# Exploring a nanobody against serine–tRNA ligase

Target, serine–tRNA ligase (possibly a single domain): MGVVPDDVIKEKDEEIAKLIKEIGGLVAELRKVSEESQRLELINKITEKERDLRAVRQAKGRLCAVLPKVQKLW

Starting nanobody, numbered sequentially rather than by an antibody scheme: ELQLVESGGGLVQAGGSLTVSCAASGFSLSGASMHWSRQAPGKERELVATILASGITVYADTVKGRFTISRDNAKNTLYLQMNSLKPEDTAMYYCARHQPGRGGGFYWGQGTQVTVSG

A model of the two together, with the target as the first chain:
């Protein structure tokens, strides 16, 4: 009886893809902006999303580590 | 106990090149977004280069094509290579790490002076 079904891993992959896309959009915006306060605001948003992305990747990694091939102990 | 120590500044002739360095301790550069800012006397501070944790680089228009930000994770050191220097590049150059979230803002060192004569 697995603790982590494939649907949960797929949901993590979808969240990762969404965050990557959002970061890409913010970077594209940052490249267009020259006003310092606007640049700092964009960098803050990008940095927060990079932290979120790292957290989701770590969560996925832990789920993959406990995803059982081991239903032989039932 | 974050520490950022800039070095490598000096006097250089217009058209010349200079690389400034920033030694980091208390955190790993490989997981951080790092920046170079500069401030000339009587002017506002300008964010000139950014390297994101992903390795993506972004530059201010004033330095695009002339400056290159990079890092060496083994030495935990950030670099700014400055080419085709102009007198208007004269400034104190600061290495910075951005603290995400609340009102953390930028943490930066004491800077290193770059003076471009011409």
């Amino acid at each position: 009886m697995g603790v982590v079904p494939d649907d949960v891993i797929k949901e993590k992959d979808e969240e990762i893809a969404k965050l990557i896309k959002e970061i890409g959009g913010l970077v594209a915006e940052l490249r267009k902006v020259s006003e310092e306060s606007q640049r700092l605001e964009l960098i803050n948003k990008i940095t927060e999303k990079e932290r979120d992305l790292r957290a989701v990747r770590q969560a996925k990694g832990r789920l993959c580590a406990v995803l059982p091939k081991v239903q032989k102990l039932w | 106990e974050l520490q950022l120590v800039e070095s490598g500044g000096g006097l250089v002739q217009a058209g010349g090149s200079l690389t400034v360095s920033c030694a980091a301790s208390g955190f790993s550069l490989s997981g951080a977004s790092m920046h170079w800012s500069r401030q000339a006397p009587g002017k506002e501070r300008e964010l000139v280069a950014t390297i994101l944790a992903s390795g993506i680089t972004v530059y201010a228009d004033t330095v695009k094509g002339r400056f290159t930000i990079s890092r060496d994770n083994a030495k935990n050191t950030l670099y700014l290579q400055m080419n085709s220097l102009k007198p208007e590049d004269t400034a104190m150059y600061y290495c910075a790490r951005h603290q995400p979230g609340r009102g953390g803002g930028f943490y930066w060192g004491q800077g290193t002076q770059v003076t471009v004569s011409g």

All structures and outcomes here are computed predictions, not laboratory measurements.

## 1. P100D

Q: P100, in the binder's CDR3 loop, rests against target T47 and R51. What does the swap P100D do?

A: Predicted binding stays about the same, so the starting design remains the best so far. D100 forms a salt bridge with target R51 but loses contact with T47, while the backbone of binder A53 gains a hydrogen bond to target E50. The gains and the loss may cancel out.

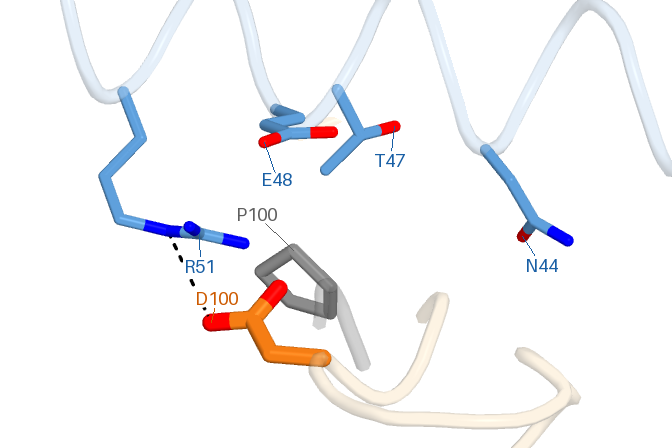
P100D beside target N44, T47, E48 and R51, with the old side chain gray, the new one orange and target residues blue. Throughout, dashed lines are the polar contacts of just the one model drawn; the text follows the consensus of the predictions, so the two can differ.

## 2. T50R

Q: Binder T50, in CDR2, only grazes target I43. How does T50R fare?

A: It is predicted to impair binding and is dropped. The mutant has no reliable modelled placement, so its contacts are unknown. A long, charged arginine plausibly fits poorly beside a hydrophobic isoleucine.

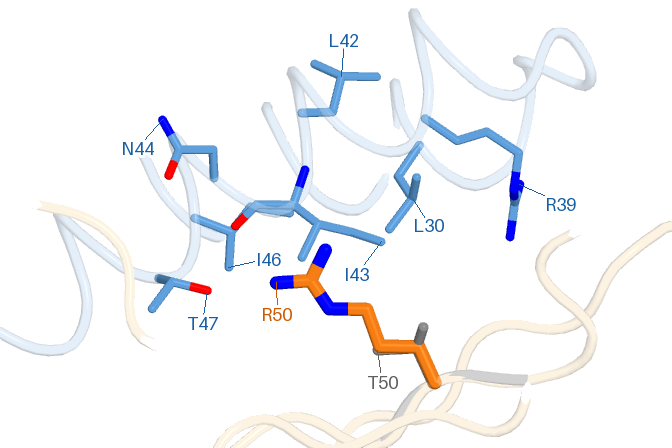
T50R overlaid on the earlier pose, with target L30, R39, L42, I43, N44, I46 and T47.

## 3. S33L and H98F

Q: Binder S33 in CDR1 hydrogen-bonds to target E50. Binder H98 in CDR3 hydrogen-bonds to target N44 and lies against N44 and T47. What follows from S33L with H98F?

A: The pair is predicted to impair binding, and neither swap is kept. How this mutant docks is uncertain. Both new side chains lack hydrogen-bonding groups, which may matter, but their effects cannot be separated.

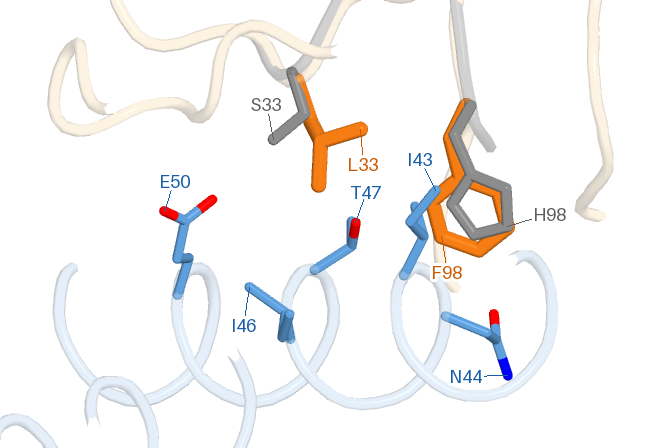
S33L and H98F overlaid on the earlier pose, with target I43, N44, I46, T47 and E50.

## 4. L52N

Q: Binder L52, in CDR2, leans on target I46. What happens with L52N?

A: Asparagine is predicted to impair binding, so leucine stays. No dependable pose emerges. A polar amide is probably a poor substitute for a hydrocarbon side chain against target I46.

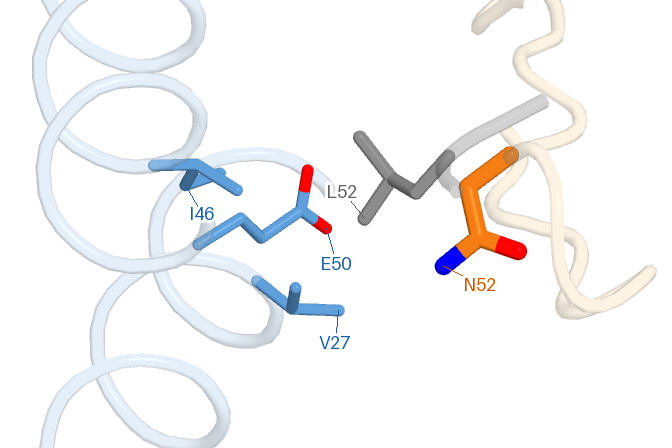
L52N with target V27, I46 and E50.

## 5. Q99H and P100T

Q: In the binder's CDR3, Q99 has no consistent target contact, while P100 touches target T47 and R51. What do Q99H and P100T do together?

A: They leave predicted binding much as it was and are not adopted. H99 just brushes target N44, while T100 keeps the contact with target T47 and hydrogen-bonds to R51. This looks like an exchange of comparable interactions.

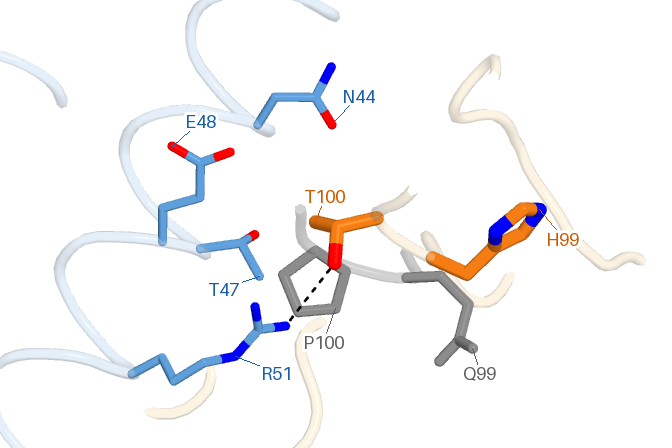
Q99H and P100T with target N44, T47, E48 and R51.

## 6. Y59L

Q: Binder Y59, in CDR2, makes glancing contact with target R39. What is the effect of Y59L?

A: Little change in binding is predicted, and tyrosine stays. L59 has no lasting target contact, while binder L52 picks up one with target E50. The tyrosine ring seems to contribute little here.

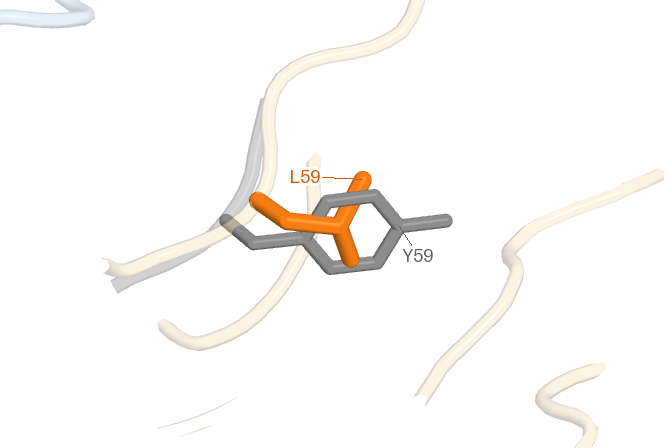
Y59L, with no target residue near enough to draw.

## 7. S33N

Q: Binder S33 hydrogen-bonds to target E50. How does S33N compare?

A: This swap is predicted to impair binding and is set aside. The mutant cannot be placed with confidence. Asparagine can also form hydrogen bonds, so its greater size or different geometry may be the difficulty.

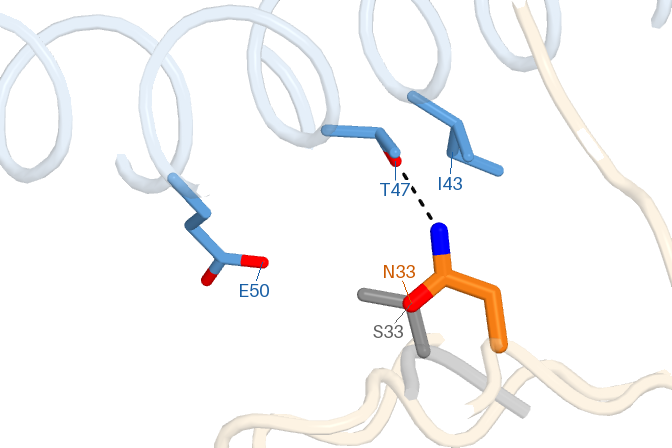
S33N with target I43, T47 and E50.

## 8. H98F and P100A

Q: Binder H98 touches target N44 and T47, hydrogen-bonding to the former, and binder P100 meets target T47 and R51. What comes of H98F with P100A?

A: Binding is predicted to hold roughly level, so the starting design stands. F98 loses the hydrogen bond but lies against target I43, N44 and T47, and A100 touches target T47 and E48. The backbones of binder A53 and G101 gain hydrogen bonds to target E50 and N44, respectively, while binder L47 leaves target I43. These changes may offset one another.

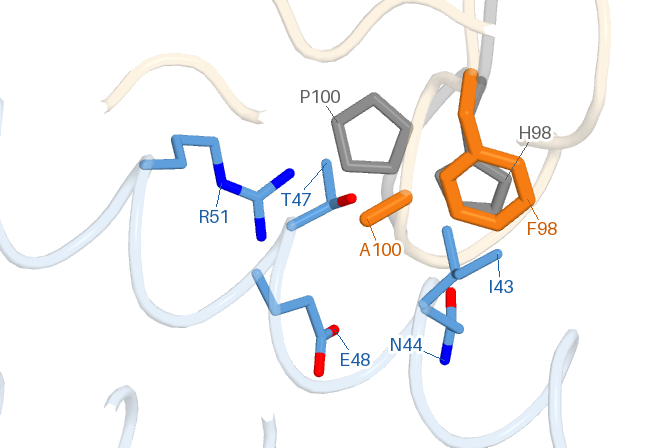
H98F and P100A with target I43, N44, T47, E48 and R51.

## 9. G31L

Q: Binder G31, in CDR1, hydrogen-bonds through its backbone to target R54. What does G31L do?

A: It is predicted to improve binding, and this mutant becomes the best design so far. L31 keeps the backbone bond and adds side-chain packing against R54, whose hydrocarbon stem can suit a leucine. Binder S33 gains a hydrogen bond to target T47, and binder S54 and the A53 backbone gain bonds to target E50. The added packing may help seat both loops.

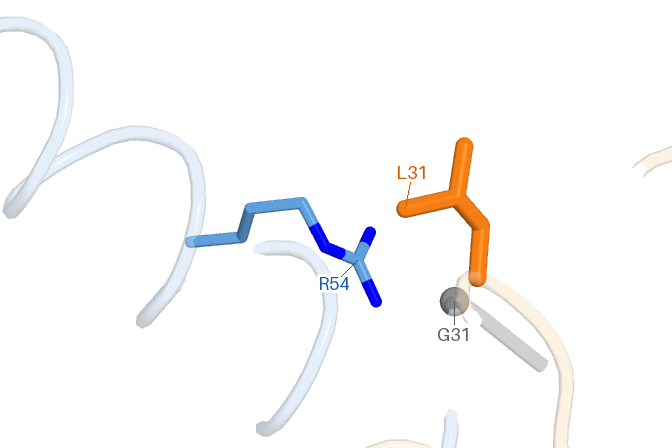
G31L with target R54.

## 10. H98F

Q: In the design carrying L31, binder H98 sits against target I43 and N44. What happens with H98F alone?

A: Phenylalanine is predicted to impair binding, so histidine is retained. There is no trustworthy pose to explain why. Histidine's polarity may suit target N44, but the neutral result alongside P100A suggests that the cost depends on the surrounding sequence.

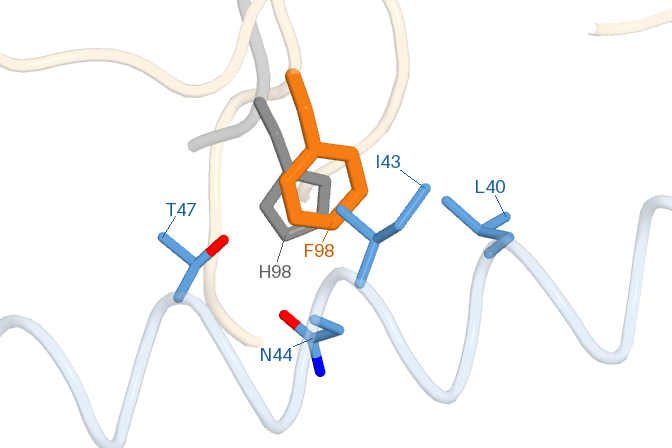
H98F with target L40, I43, N44 and T47.

## 11. L52F

Q: Binder L52 still rests on target I46. How does L52F fare?

A: The swap is predicted to improve binding greatly and joins G31L in the best design so far. F52 reaches target L30, I43, I46 and E50. Binder S33 also settles against target T47, and binder I56 against target V27. The broad ring probably covers a largely hydrophobic patch that leucine only partly fills and asparagine suits poorly.

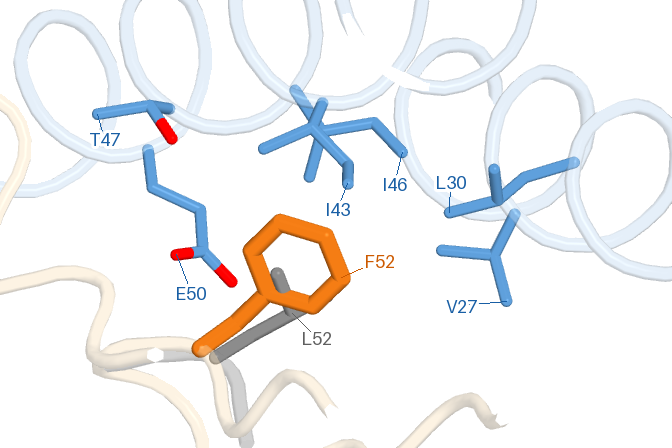
L52F with target V27, L30, I43, I46, T47 and E50.

## 12. F52Y and A53Y

Q: In the binder's CDR2, F52 contacts target L30, I43, I46 and E50, and the A53 backbone hydrogen-bonds to E50. What do F52Y and A53Y do?

A: Together they are predicted to impair binding severely, and both are discarded. The mutant's placement is unresolved. Burying a hydroxyl at position 52 or adding bulk at 53 could be responsible, but neither swap is tested alone.

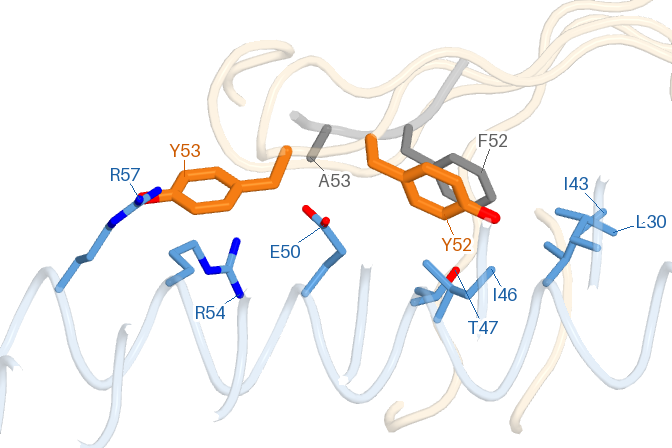
F52Y and A53Y with target L30, I43, I46, T47, E50, R54 and R57.

## 13. S33Y

Q: Binder S33 now touches and hydrogen-bonds to target T47. What is the effect of S33Y?

A: Tyrosine is predicted to impair binding sharply, so serine stays. Y33 still touches T47, but without the hydrogen bond. Binder F52 gains contact with target T47, while binder P100 loses target R51. The large ring may disturb a close fit that suits a small residue.

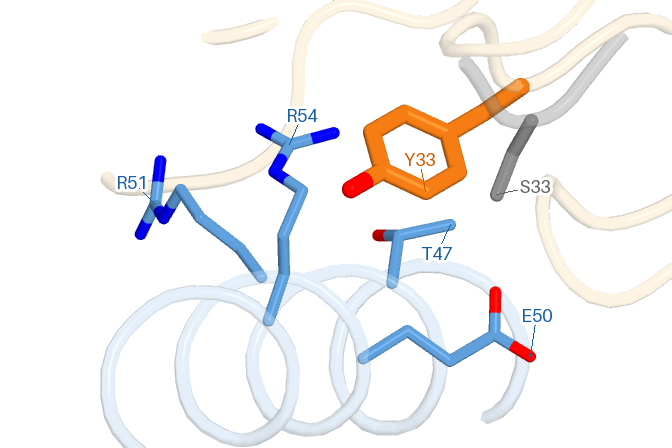
S33Y with target T47, E50, R51 and R54.

## 14. T50F

Q: Binder T50 lightly brushes target I43. What follows from T50F?

A: This mutant is predicted to impair binding heavily and is not kept. F50 does press against I43, but binder S33 loses both its packing and its hydrogen bond with target T47, and the backbone of binder L47 loses its bond to target E36. Taken with T50R, this suggests that bulk here pries neighbouring contacts apart.

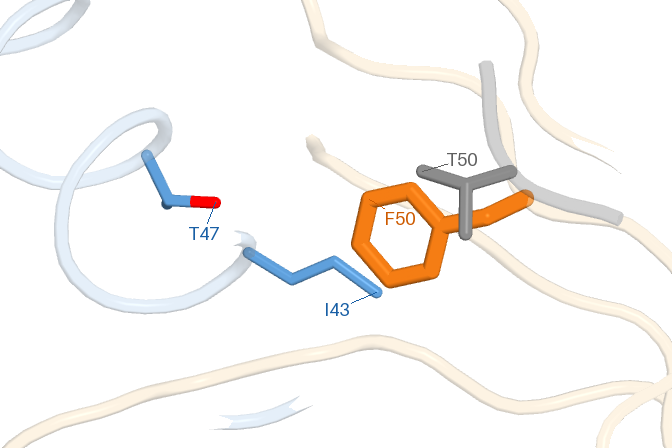
T50F with target I43 and T47.

## 15. S33N

Q: With L31 and F52 in place, binder S33 lies against target T47 and hydrogen-bonds to it. How does S33N fare in this setting?

A: Here it is predicted to impair binding greatly, and serine again stays. N33 hydrogen-bonds to target T47 and E50. However, binder A53 and S54 lose their bonds to E50, and binder L31 loses its packing against target R54. The amide may gain its bond at its neighbours' expense.

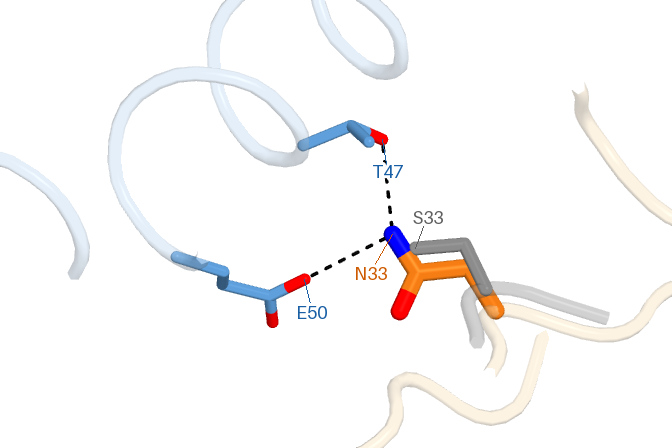
S33N with target T47 and E50.

## 16. L29I

Q: Binder L29, in CDR1, makes no regular contact with the target. What does L29I do?

A: Predicted binding is essentially unchanged, and the swap is not carried forward. I29 also stays out of contact, which likely explains why this conservative change matters little.

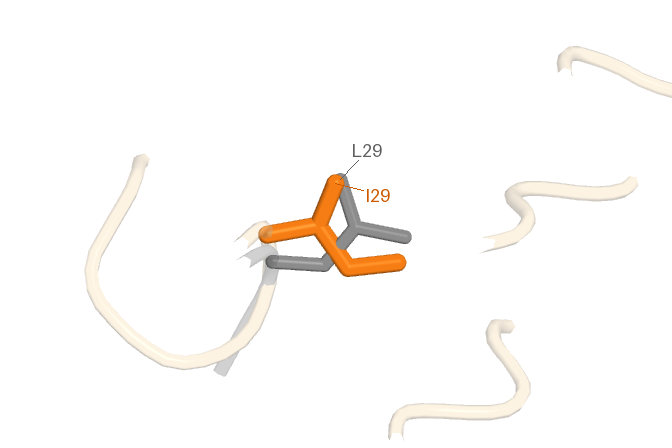
L29I, with no target residue near enough to draw.

## 17. T57D and G104Y

Q: Binder T57 in CDR2 has a backbone hydrogen bond to target R31, while binder G104 in CDR3 has no stable target contact. What comes of T57D with G104Y?

A: The pair is predicted to improve binding, and both swaps enter the best design so far. D57 keeps the backbone bond, and Y104 lies against target L40. Binder T50 packs more fully against target I43, while binder P100 loses target R51. The ring may help by covering L40, and the aspartate may complement R31's positive charge, though no salt bridge appears. Neither can be credited alone.

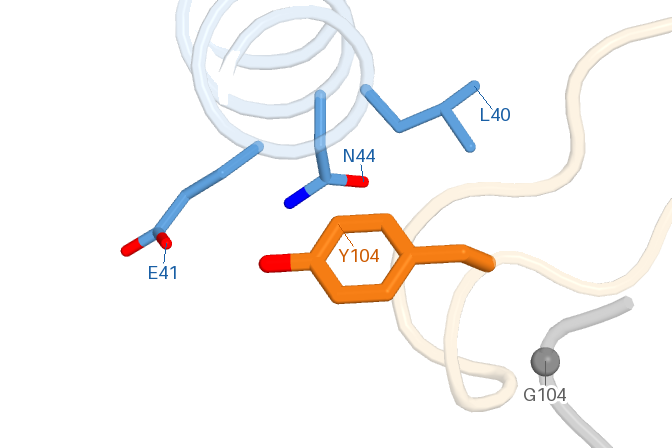
G104Y, with the old binder overlaid on the new pose, beside target L40, E41 and N44.

## 18. I56M and G101D

Q: Binder I56 in CDR2 touches target V27, and binder G101 in CDR3 has no persistent target contact. What happens with I56M and G101D?

A: They are predicted to impair binding strongly, and neither is kept. M56 still touches V27, D101 forms a salt bridge with target R51, and the backbone of binder S54 gains a hydrogen bond to target E50. These contacts do not explain the result.

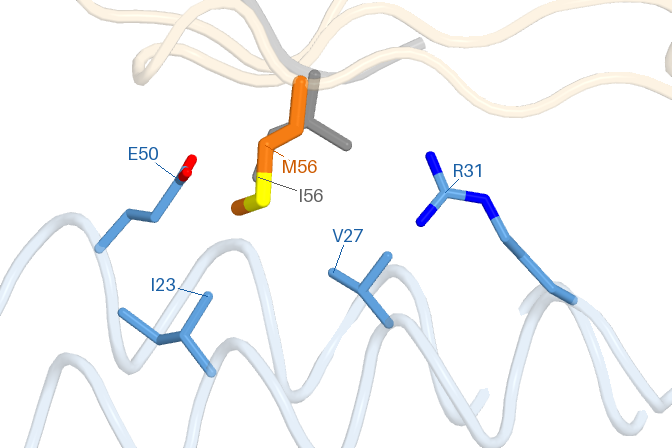
I56M with target I23, V27, R31 and E50.

## The final design

The overall best design carries G31L, L52F, T57D and G104Y. Together these swaps are predicted to improve binding greatly over the start, and the interface is modelled with confidence.

Final sequence: ELQLVESGGGLVQAGGSLTVSCAASGFSLSLASMHWSRQAPGKERELVATIFASGIDVYADTVKGRFTISRDNAKNTLYLQMNSLKPEDTAMYYCARHQPGRGYGFYWGQGTQVTVSG

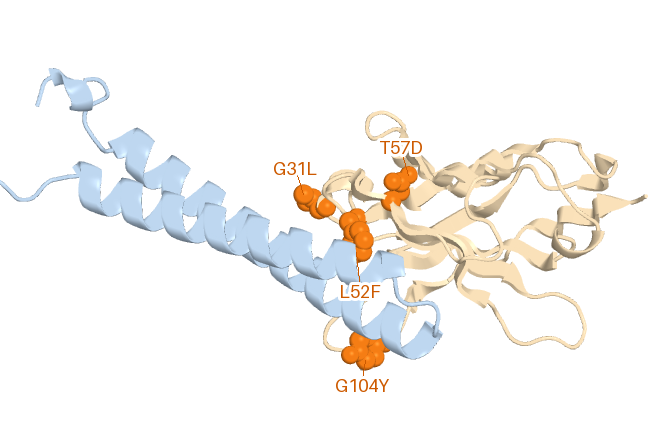
The whole final complex, with the target pale blue, the binder pale orange and side chains that differ from the start as orange spheres.

## What this target wants from a binder

The predictions favor hydrophobic coverage of the target's helices. The clearest case is phenylalanine at binder position 52, against target L30, I43 and I46. Around it, binder I56 meets target V27, binder V58 meets target L30, and binder H35, T50 and H98 gather on target I43. Target L40 is covered by binder L47 and Y104, the latter favored only as tested, together with D57. Leucine at binder position 31 adds packing against target R54.

They also favor small polar side chains where the fit appears close: serine at binder position 33, bonding to target T47, and threonine at binder position 50. The hydrogen bonds from binder A53 and S54 to target E50 look worth preserving, and histidine is the safer choice at binder position 98.

On the binder, the predictions argue against larger residues at 33 or 50, asparagine at 52, paired tyrosines at 52 and 53, and I56M combined with G101D. Neither mutant with a salt bridge to target R51 improves predicted binding, so a new contact is best judged by how the whole interface responds.